# Design review: a nanobody against a DUF7352 protein

The target was the DUF7352 domain-containing protein from the Bacillus cereus group.

Target sequence: MYSVWKFVLESQETQMLEVPLGAEILSTETQGDDIVVYALVDTEQTEKEYKDVRVYGTGVPIPDVITEYNFLGTAKFYNGSMMFHVFYK

Starting nanobody, numbered sequentially along the chain: EVQLVESGGGVVQPGGSLRLSCAASGFTFSLALMAWYRQAAGIERELIASIINNGNADYVDSVKGRFTISRDNSENTMYLQMNSLRAEDTGLYYCARLPVWGKGGTYWGQGTLVTVSS

Co-folded model of the target and the binder:
Amino acid sequence: MYSVWKFVLESQETQMLEVPLGAEILSTETQGDDIVVYALVDTEQTEKEYKDVRVYGTGVPIPDVITEYNFLGTAKFYNGSMMFHVFYK
Amino acid sequence: EVQLVESGGGVVQPGGSLRLSCAASGFTFSLALMAWYRQAAGIERELIASIINNGNADYVDSVKGRFTISRDNSENTMYLQMNSLRAEDTGLYYCARLPVWGKGGTYWGQGTLVTVSS
């Protein structure tokens, strides 16, 4: 059985997000003060894996390694005055 | 825990300059929206300048061209360079971390006093 689960990101540029094994990362958005990630998961899966998540603000230098990551989306705060771009692999 | 410690206040003549510093700890400074507020006697604390994580800054009209906010993310420090000071700039200057990504409300320092006296 599949479900879409919400995962809350820590407020840091680099993190390892623990998800059920085989989870498909779907989207990201702002919820209040949080940046969240939605993933499609198998609810019977008991094993975990980690997604390497990177978050950068507009105009901030980003390491060259980012070309190995998938762009997920942009979380907006203050009507777009501060925006954070989410990448993962 | 969040800590913000202001320094650099003092007494200065009109037209003079001061540089304020705010040492920050207890949060990821490089991702934070930071600001300077000031409070004159009998008046509400007012925002005077803000700076986002990439260094882009905003100012209220009364300080534009005279004050410069800046940040050094490697030192977890925010600065306010105040030039062409006027008597109306007298007040208690507060460093603030404003809520953006991450929990909590506004966090304040204890303030540093700036007196512009003739």

All structures and binding effects here were computed and would need experiments to confirm them.

## Variant 1

The nanobody received L to F at position 31 in CDR1, plus P to D at position 99 and W to F at position 101 in CDR3. The starting design had no reliable placement on the target, so its contacts were unknown. The variant was predicted to bind worse. It could not be placed either, leaving no structural explanation.

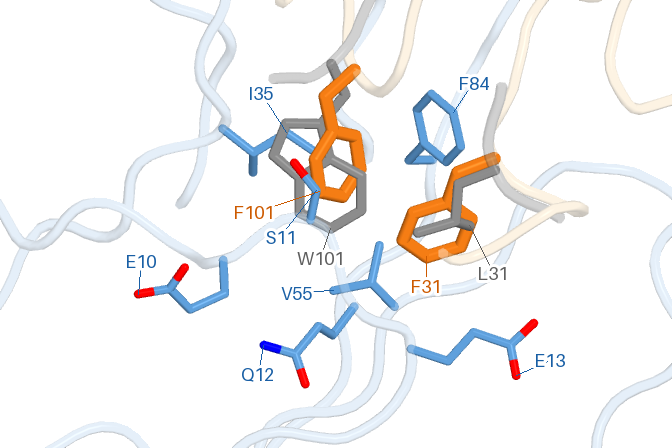
Binder W to F at position 101 and L to F at position 31 (old side chains gray, new orange), with target S11, E13, I35 and F84 in blue. The close-ups each come from a single predicted structure, whose polar contacts are dashed; the text goes by what most predictions agree on, which may be fewer bonds.

## Variant 2

Three adjacent CDR3 residues with unknown contacts changed: P to L at position 99, V to I at position 100 and W to F at position 101. This hydrophobic combination underperformed the starting design in silico, and its position remained uncertain.

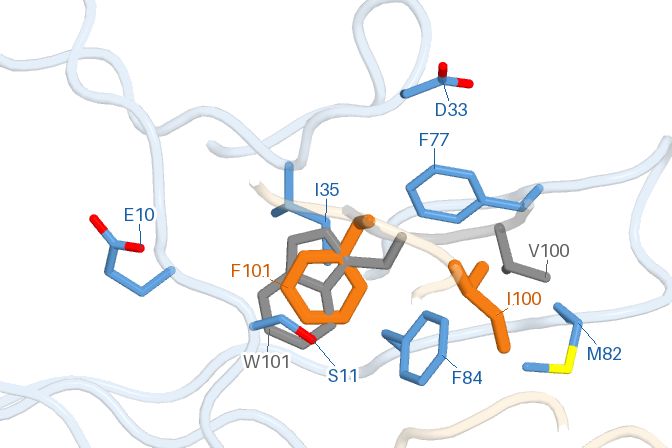
Binder W to F at position 101 and V to I at position 100, with target D33, F77 and M82.

## Variant 3

T to H at position 28 put an imidazole ring at a CDR1 site with no known partner. Predicted binding was about the same. No clear binding mode emerged, and the starting sequence remained the working design.

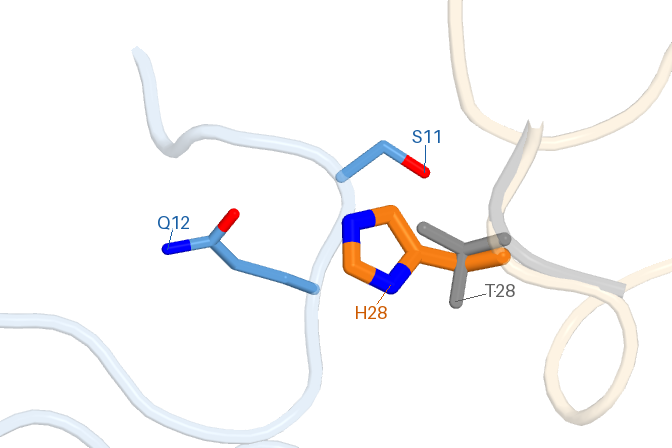
Binder T to H at position 28, with target S11 and Q12.

## Variant 4

W to N at position 101 exchanged a large CDR3 aromatic, its contacts undefined, for a small amide. The result was predicted to bind worse. The lost nonpolar surface may have mattered, though there was no dependable complex to support that.

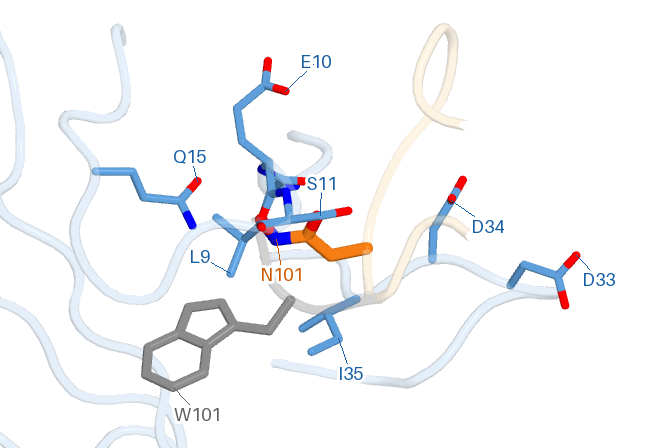
Binder W to N at position 101, the old binder overlaid on the new pose, with target L9, S11 and I35.

## Variant 5

This variant combined L to M at position 31, V to I at position 100 and W to F at position 101, all sites without established contacts. It underperformed in silico. Its placement was also unresolved, and no single mutation could be blamed.

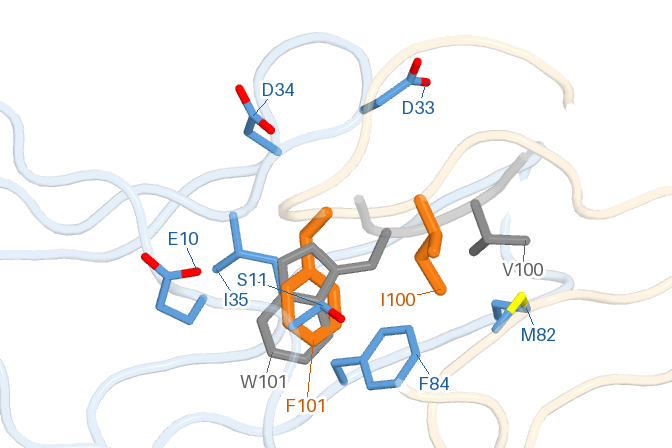
Binder W to F at position 101 and V to I at position 100, with target S11, I35 and F84.

## Variant 6

V to R at position 100 brought a long, positive side chain to a CDR3 site whose partners were unknown. The variant was predicted to bind worse than the starting design. Without a trustworthy pose, the cause stayed open.

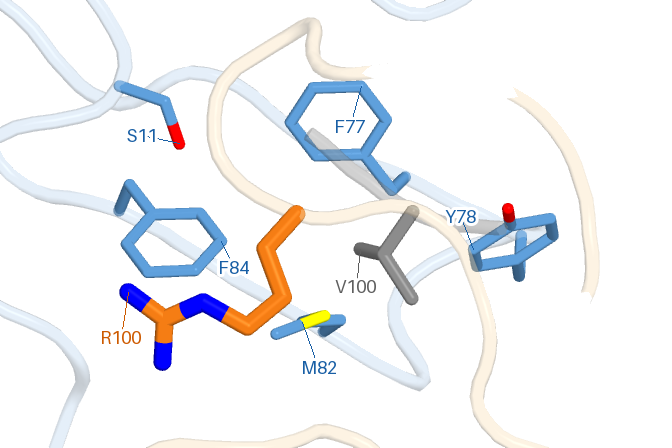
Binder V to R at position 100, with target F77, Y78 and M82.

## Variant 7

L to M at position 33 in CDR1 accompanied P to F at position 99 and G to S at position 104 in CDR3. The old residues had no assignable contacts. Together, these mutations far outperformed the starting sequence in silico and formed the new working design.

The nanobody now adopted a defined pose. Its F99 lay against target D33, F77, Y78 and M82, its M33 met target Y78 and M82, and its S104 made no consistent contact. The phenyl ring plausibly anchored CDR3 on this largely hydrophobic patch, although the mutations were not separated here.

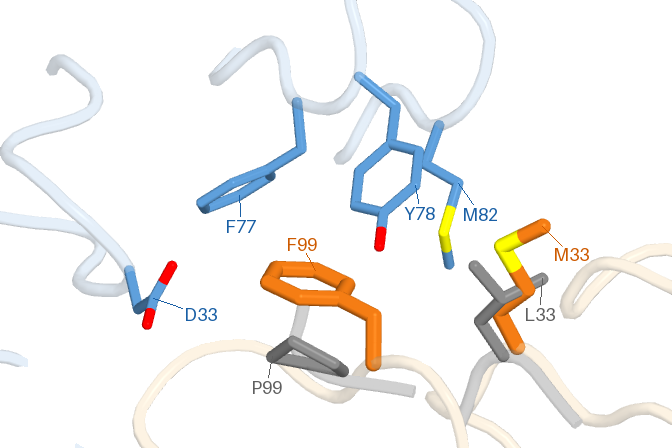
Binder P to F at position 99 and L to M at position 33, with target D33, F77, Y78 and M82.

## Variant 8

The sole mutation was W to F at position 101. Binder W101 had touched target L9, E10, S11, I35, V55, F77 and F84, with a backbone hydrogen bond to S11. The variant was predicted to bind better and was carried forward.

F101 kept those interactions except the one with target L9, while binder N53 lost contact with target M82. The smaller, wholly nonpolar ring may have fitted the site more comfortably. The same mutation had appeared in variants 1, 2 and 5, where the accompanying changes or the unsettled pose perhaps masked its value.

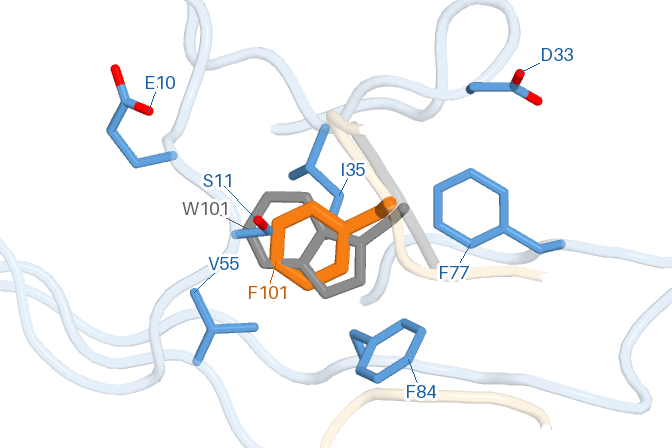
Binder W to F at position 101, with target I35, V55, F77 and F84.

## Variant 9

A to M at position 32 in CDR1 came with F to L at position 99 and F to Y at position 101. Binder A32 had only grazed target M82, whereas F99 lay on target F77 and Y78, and F101 on target I35, V55 and F84. The variant underperformed by a wide margin in silico. It lost its defined pose, possibly because both CDR3 rings were disturbed at once.

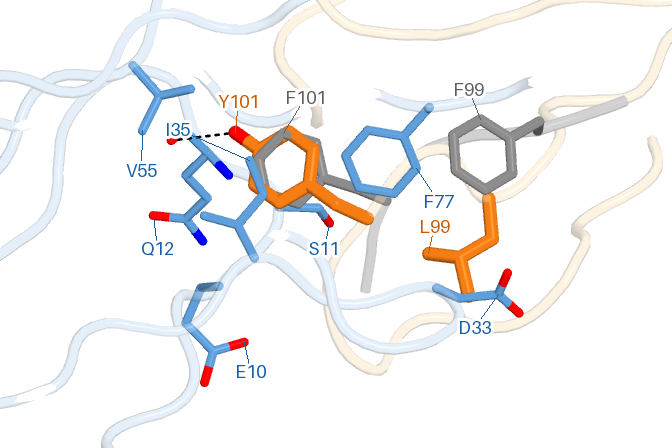
Binder F to Y at position 101 and F to L at position 99, with target S11, D33, I35 and F77.

## Variant 10

F to N at position 99 replaced the ring that rested on target D33, F77, Y78 and M82. This variant was predicted to bind far worse and could no longer be placed reliably. A small polar amide probably could not cover that patch, which supported a central role for binder F99.

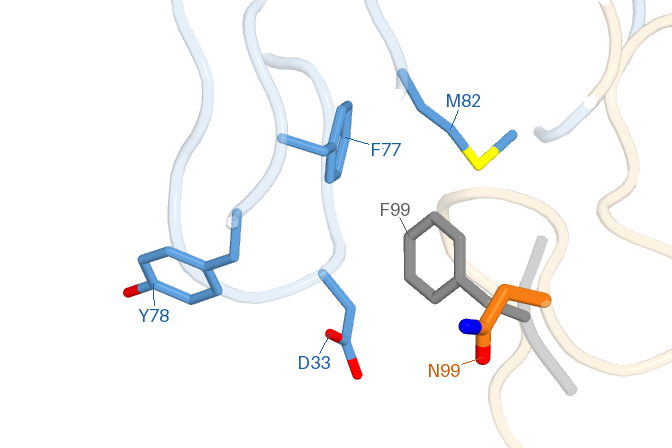
Binder F to N at position 99, with target D33, F77, Y78 and M82.

## Variant 11

L to V at position 31 shortened a CDR1 side chain that had touched target S11, Q12, E13 and F84. In silico, the variant underperformed the working design.

V31 reached only target F84, and binder F101 lost target E10. Binder T28, N54 and K103 gained contacts with target Q12, G59 and S11, respectively, but these apparently did not make up for the reach of leucine.

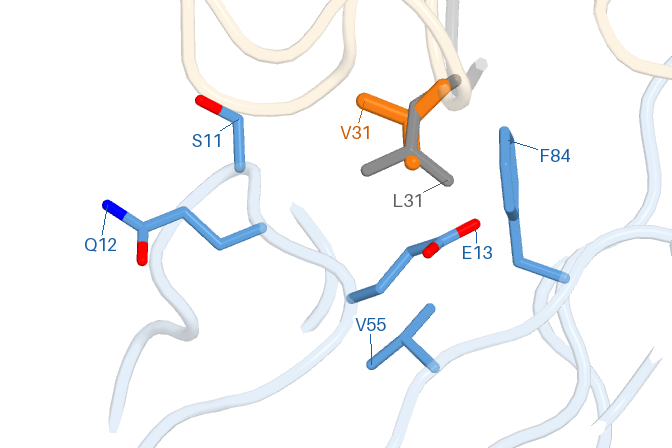
Binder L to V at position 31, with target S11, Q12, E13 and F84.

## Variant 12

The mutations were L to F at position 31, M to L at position 33 and F to R at position 99. Binder L31 had spanned target S11 to E13 and F84, M33 had touched target M82, and F99 had covered target D33, F77, Y78 and M82. The combination was predicted to bind far worse.

F31 kept the leucine's partners and added target V55, L33 only brushed target M82, and binder N53 shifted from target F84 to M82. R99 formed a salt bridge with target D33 and retained Y78 but lost F77 and M82. The charge pair probably did not repay the lost hydrophobic packing, though the other mutations may have contributed.

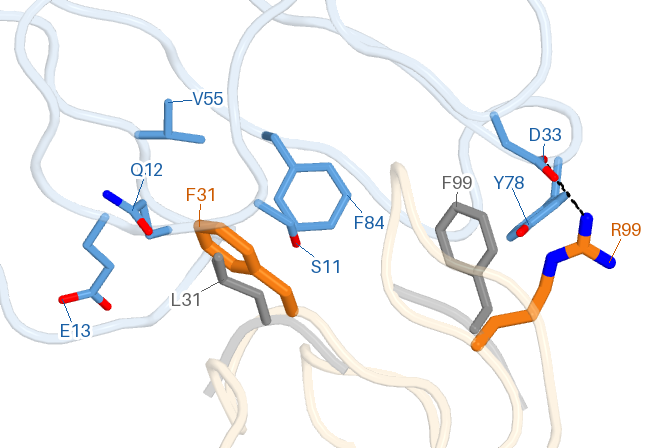
Binder L to F at position 31 and F to R at position 99, with target D33, V55, Y78 and F84.

## Variant 13

L to K at position 31 placed a positive charge where leucine had met target S11, Q12, E13 and F84. The variant underperformed heavily in silico, with no settled binding mode. Despite the nearby acidic E13, the site seemed to need nonpolar packing against target F84.

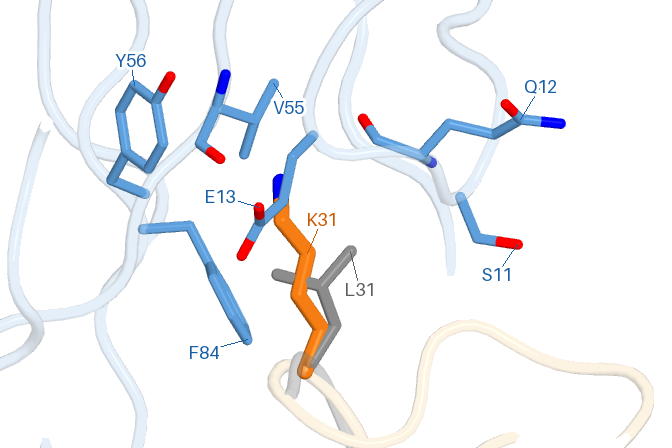
Binder L to K at position 31, overlaid on the earlier design's pose, with target E13, V55 and F84.

## Variant 14

F to Y at position 101 added a hydroxyl to the ring seated among target E10, S11, I35, V55, F77 and F84. The tyrosine version was predicted to bind worse.

Y101 preserved those contacts and added hydrogen bonds to the backbone of target E10 and Q12, so the contacts alone did not explain the result. Stripping water from the hydroxyl may have cost more than the bonds returned.

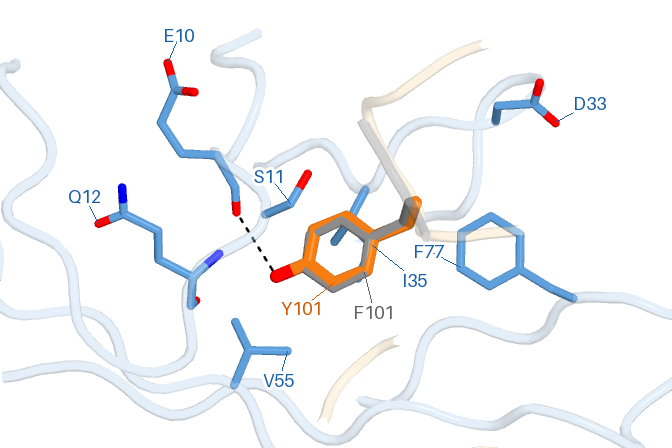
Binder F to Y at position 101, with target E10, S11, Q12 and I35.

## Variant 15

F to Y at position 99 added a hydroxyl to the ring touching target D33, F77, Y78 and M82. The working design far outperformed this variant in silico. Y99 retained only target Y78, and binder N53 lost target F84. The hydroxyl may have been too bulky or polar to let the ring stay seated.

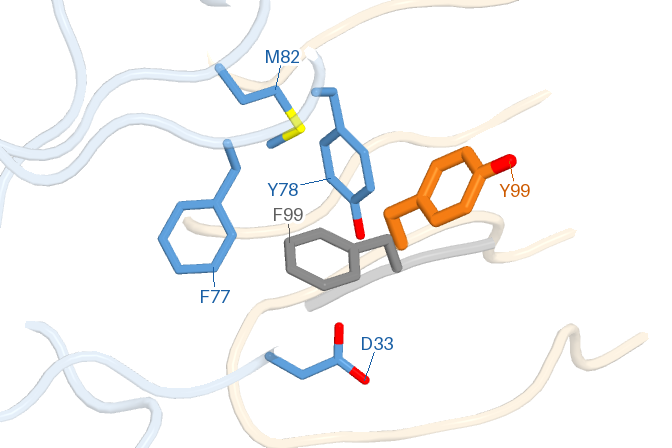
Binder F to Y at position 99, with target D33, F77, Y78 and M82.

## Variant 16

F to N at position 101 substituted an amide for the ring whose partners included target I35, V55, F77 and F84. The variant was predicted to bind far worse. No dependable pose remained, probably because asparagine was too small and polar for that hydrophobic site.

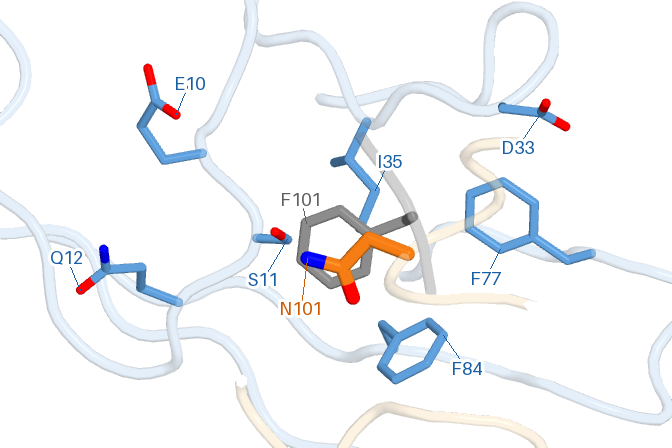
Binder F to N at position 101, overlaid on the earlier design's pose, with target I35, F77 and F84.

## Variant 17

N to F at position 53 enlarged a CDR2 residue that had touched only target F84. The variant outperformed the working design in silico and replaced it.

F53 kept target F84 and extended across G57, T58, V60 and M82, while binder N54 gained contact with target G59. The ring likely suited the nonpolar side chains there and the open surface around G57, which asparagine had left uncovered.

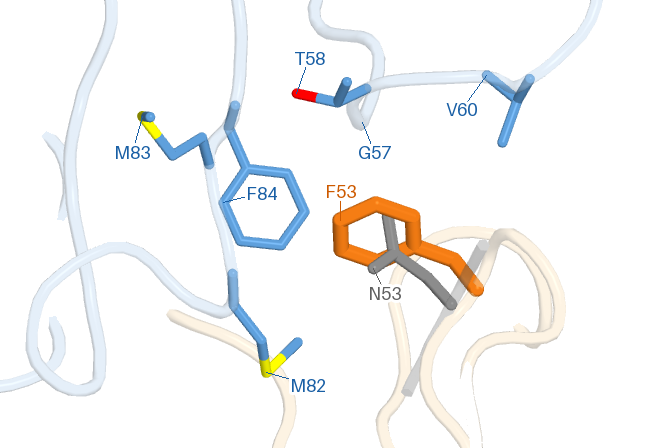
Binder N to F at position 53, with target G57, T58, V60, M82 and F84.

## Variant 18

G to W at position 102 added bulk to a CDR3 residue whose backbone had hydrogen-bonded to the backbone of target D33. This variant was predicted to bind far worse, and its placement became uncertain. The close backbone approach may have left no room for a large side chain, or required glycine's flexibility.

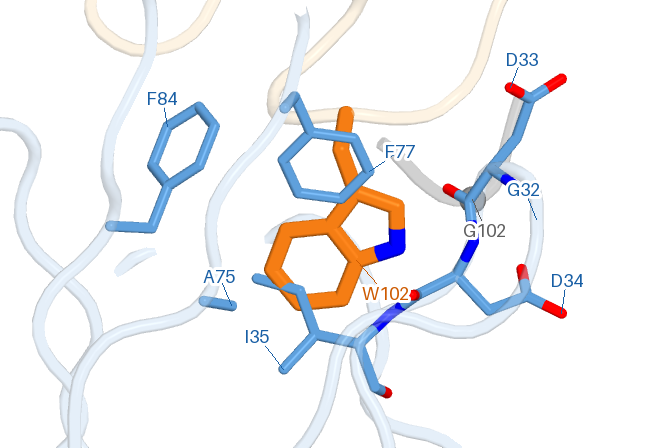
Binder G to W at position 102, overlaid on the earlier design's pose, with target G32, D33, I35 and F77.

## Variant 19

S to T at position 30 in CDR1 joined F to M at position 99 and G to M at position 102. Binder S30 had hydrogen-bonded to target E13, F99 had covered the patch around target F77 and Y78, and G102 had paired with the backbone of target D33. The variant greatly underperformed in silico and had no reliable pose. Losing F99 and G102 was a likely cause, given the single mutations at those sites; the effect of T30 remained unknown.

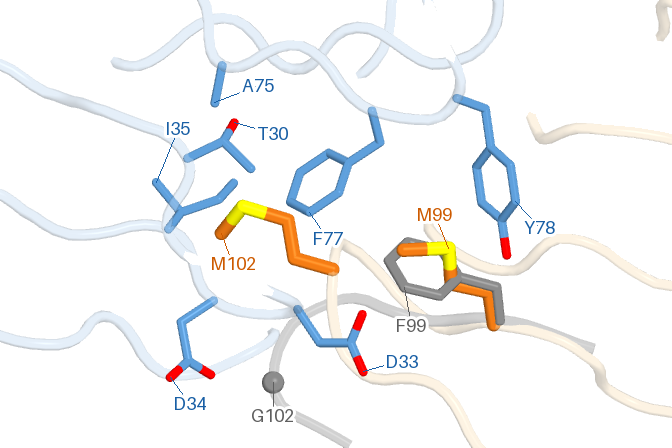
Binder G to M at position 102 and F to M at position 99, overlaid on the earlier design's pose, with target D33, F77 and Y78.

## Final design and what the predictions favored

The best design was variant 17: EVQLVESGGGVVQPGGSLRLSCAASGFTFSLAMMAWYRQAAGIERELIASIIFNGNADYVDSVKGRFTISRDNSENTMYLQMNSLRAEDTGLYYCARLFVFGKSGTYWGQGTLVTVSS

It carried L to M at position 33, N to F at position 53, P to F at position 99, W to F at position 101 and G to S at position 104. It was predicted to bind far better than the start, with moderate confidence in the modelled interface.

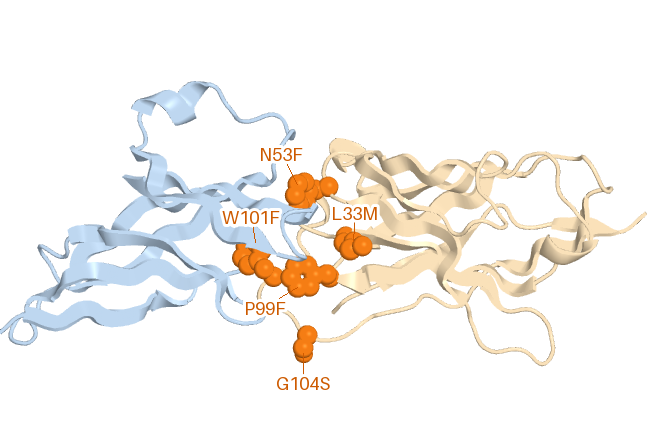
The final complex, with the target pale blue, the binder pale orange and side chains that differ from the start as orange spheres.

The predictions favored phenylalanine at three binder positions: 99 against target F77, Y78 and M82; 101 against target I35, V55, F77 and F84; and 53 against target G57, V60, M82 and F84. Leucine at position 31 bridged target S11 to E13 and F84, while binder M33 and I52 flanked target M82. Neither M33 nor S104 was tested alone.

Hydrogen bonds complemented this nonpolar core, linking binder T28 and the F101 backbone to target S11, binder S30 to target E13, binder N54 to target T58, and the binder G102 backbone to target D33.

The predictions favored keeping glycine at position 102 and avoiding bulk there. They disfavored a shorter or positively charged residue at position 31, and polar replacements at positions 99 and 101, even one as close as tyrosine.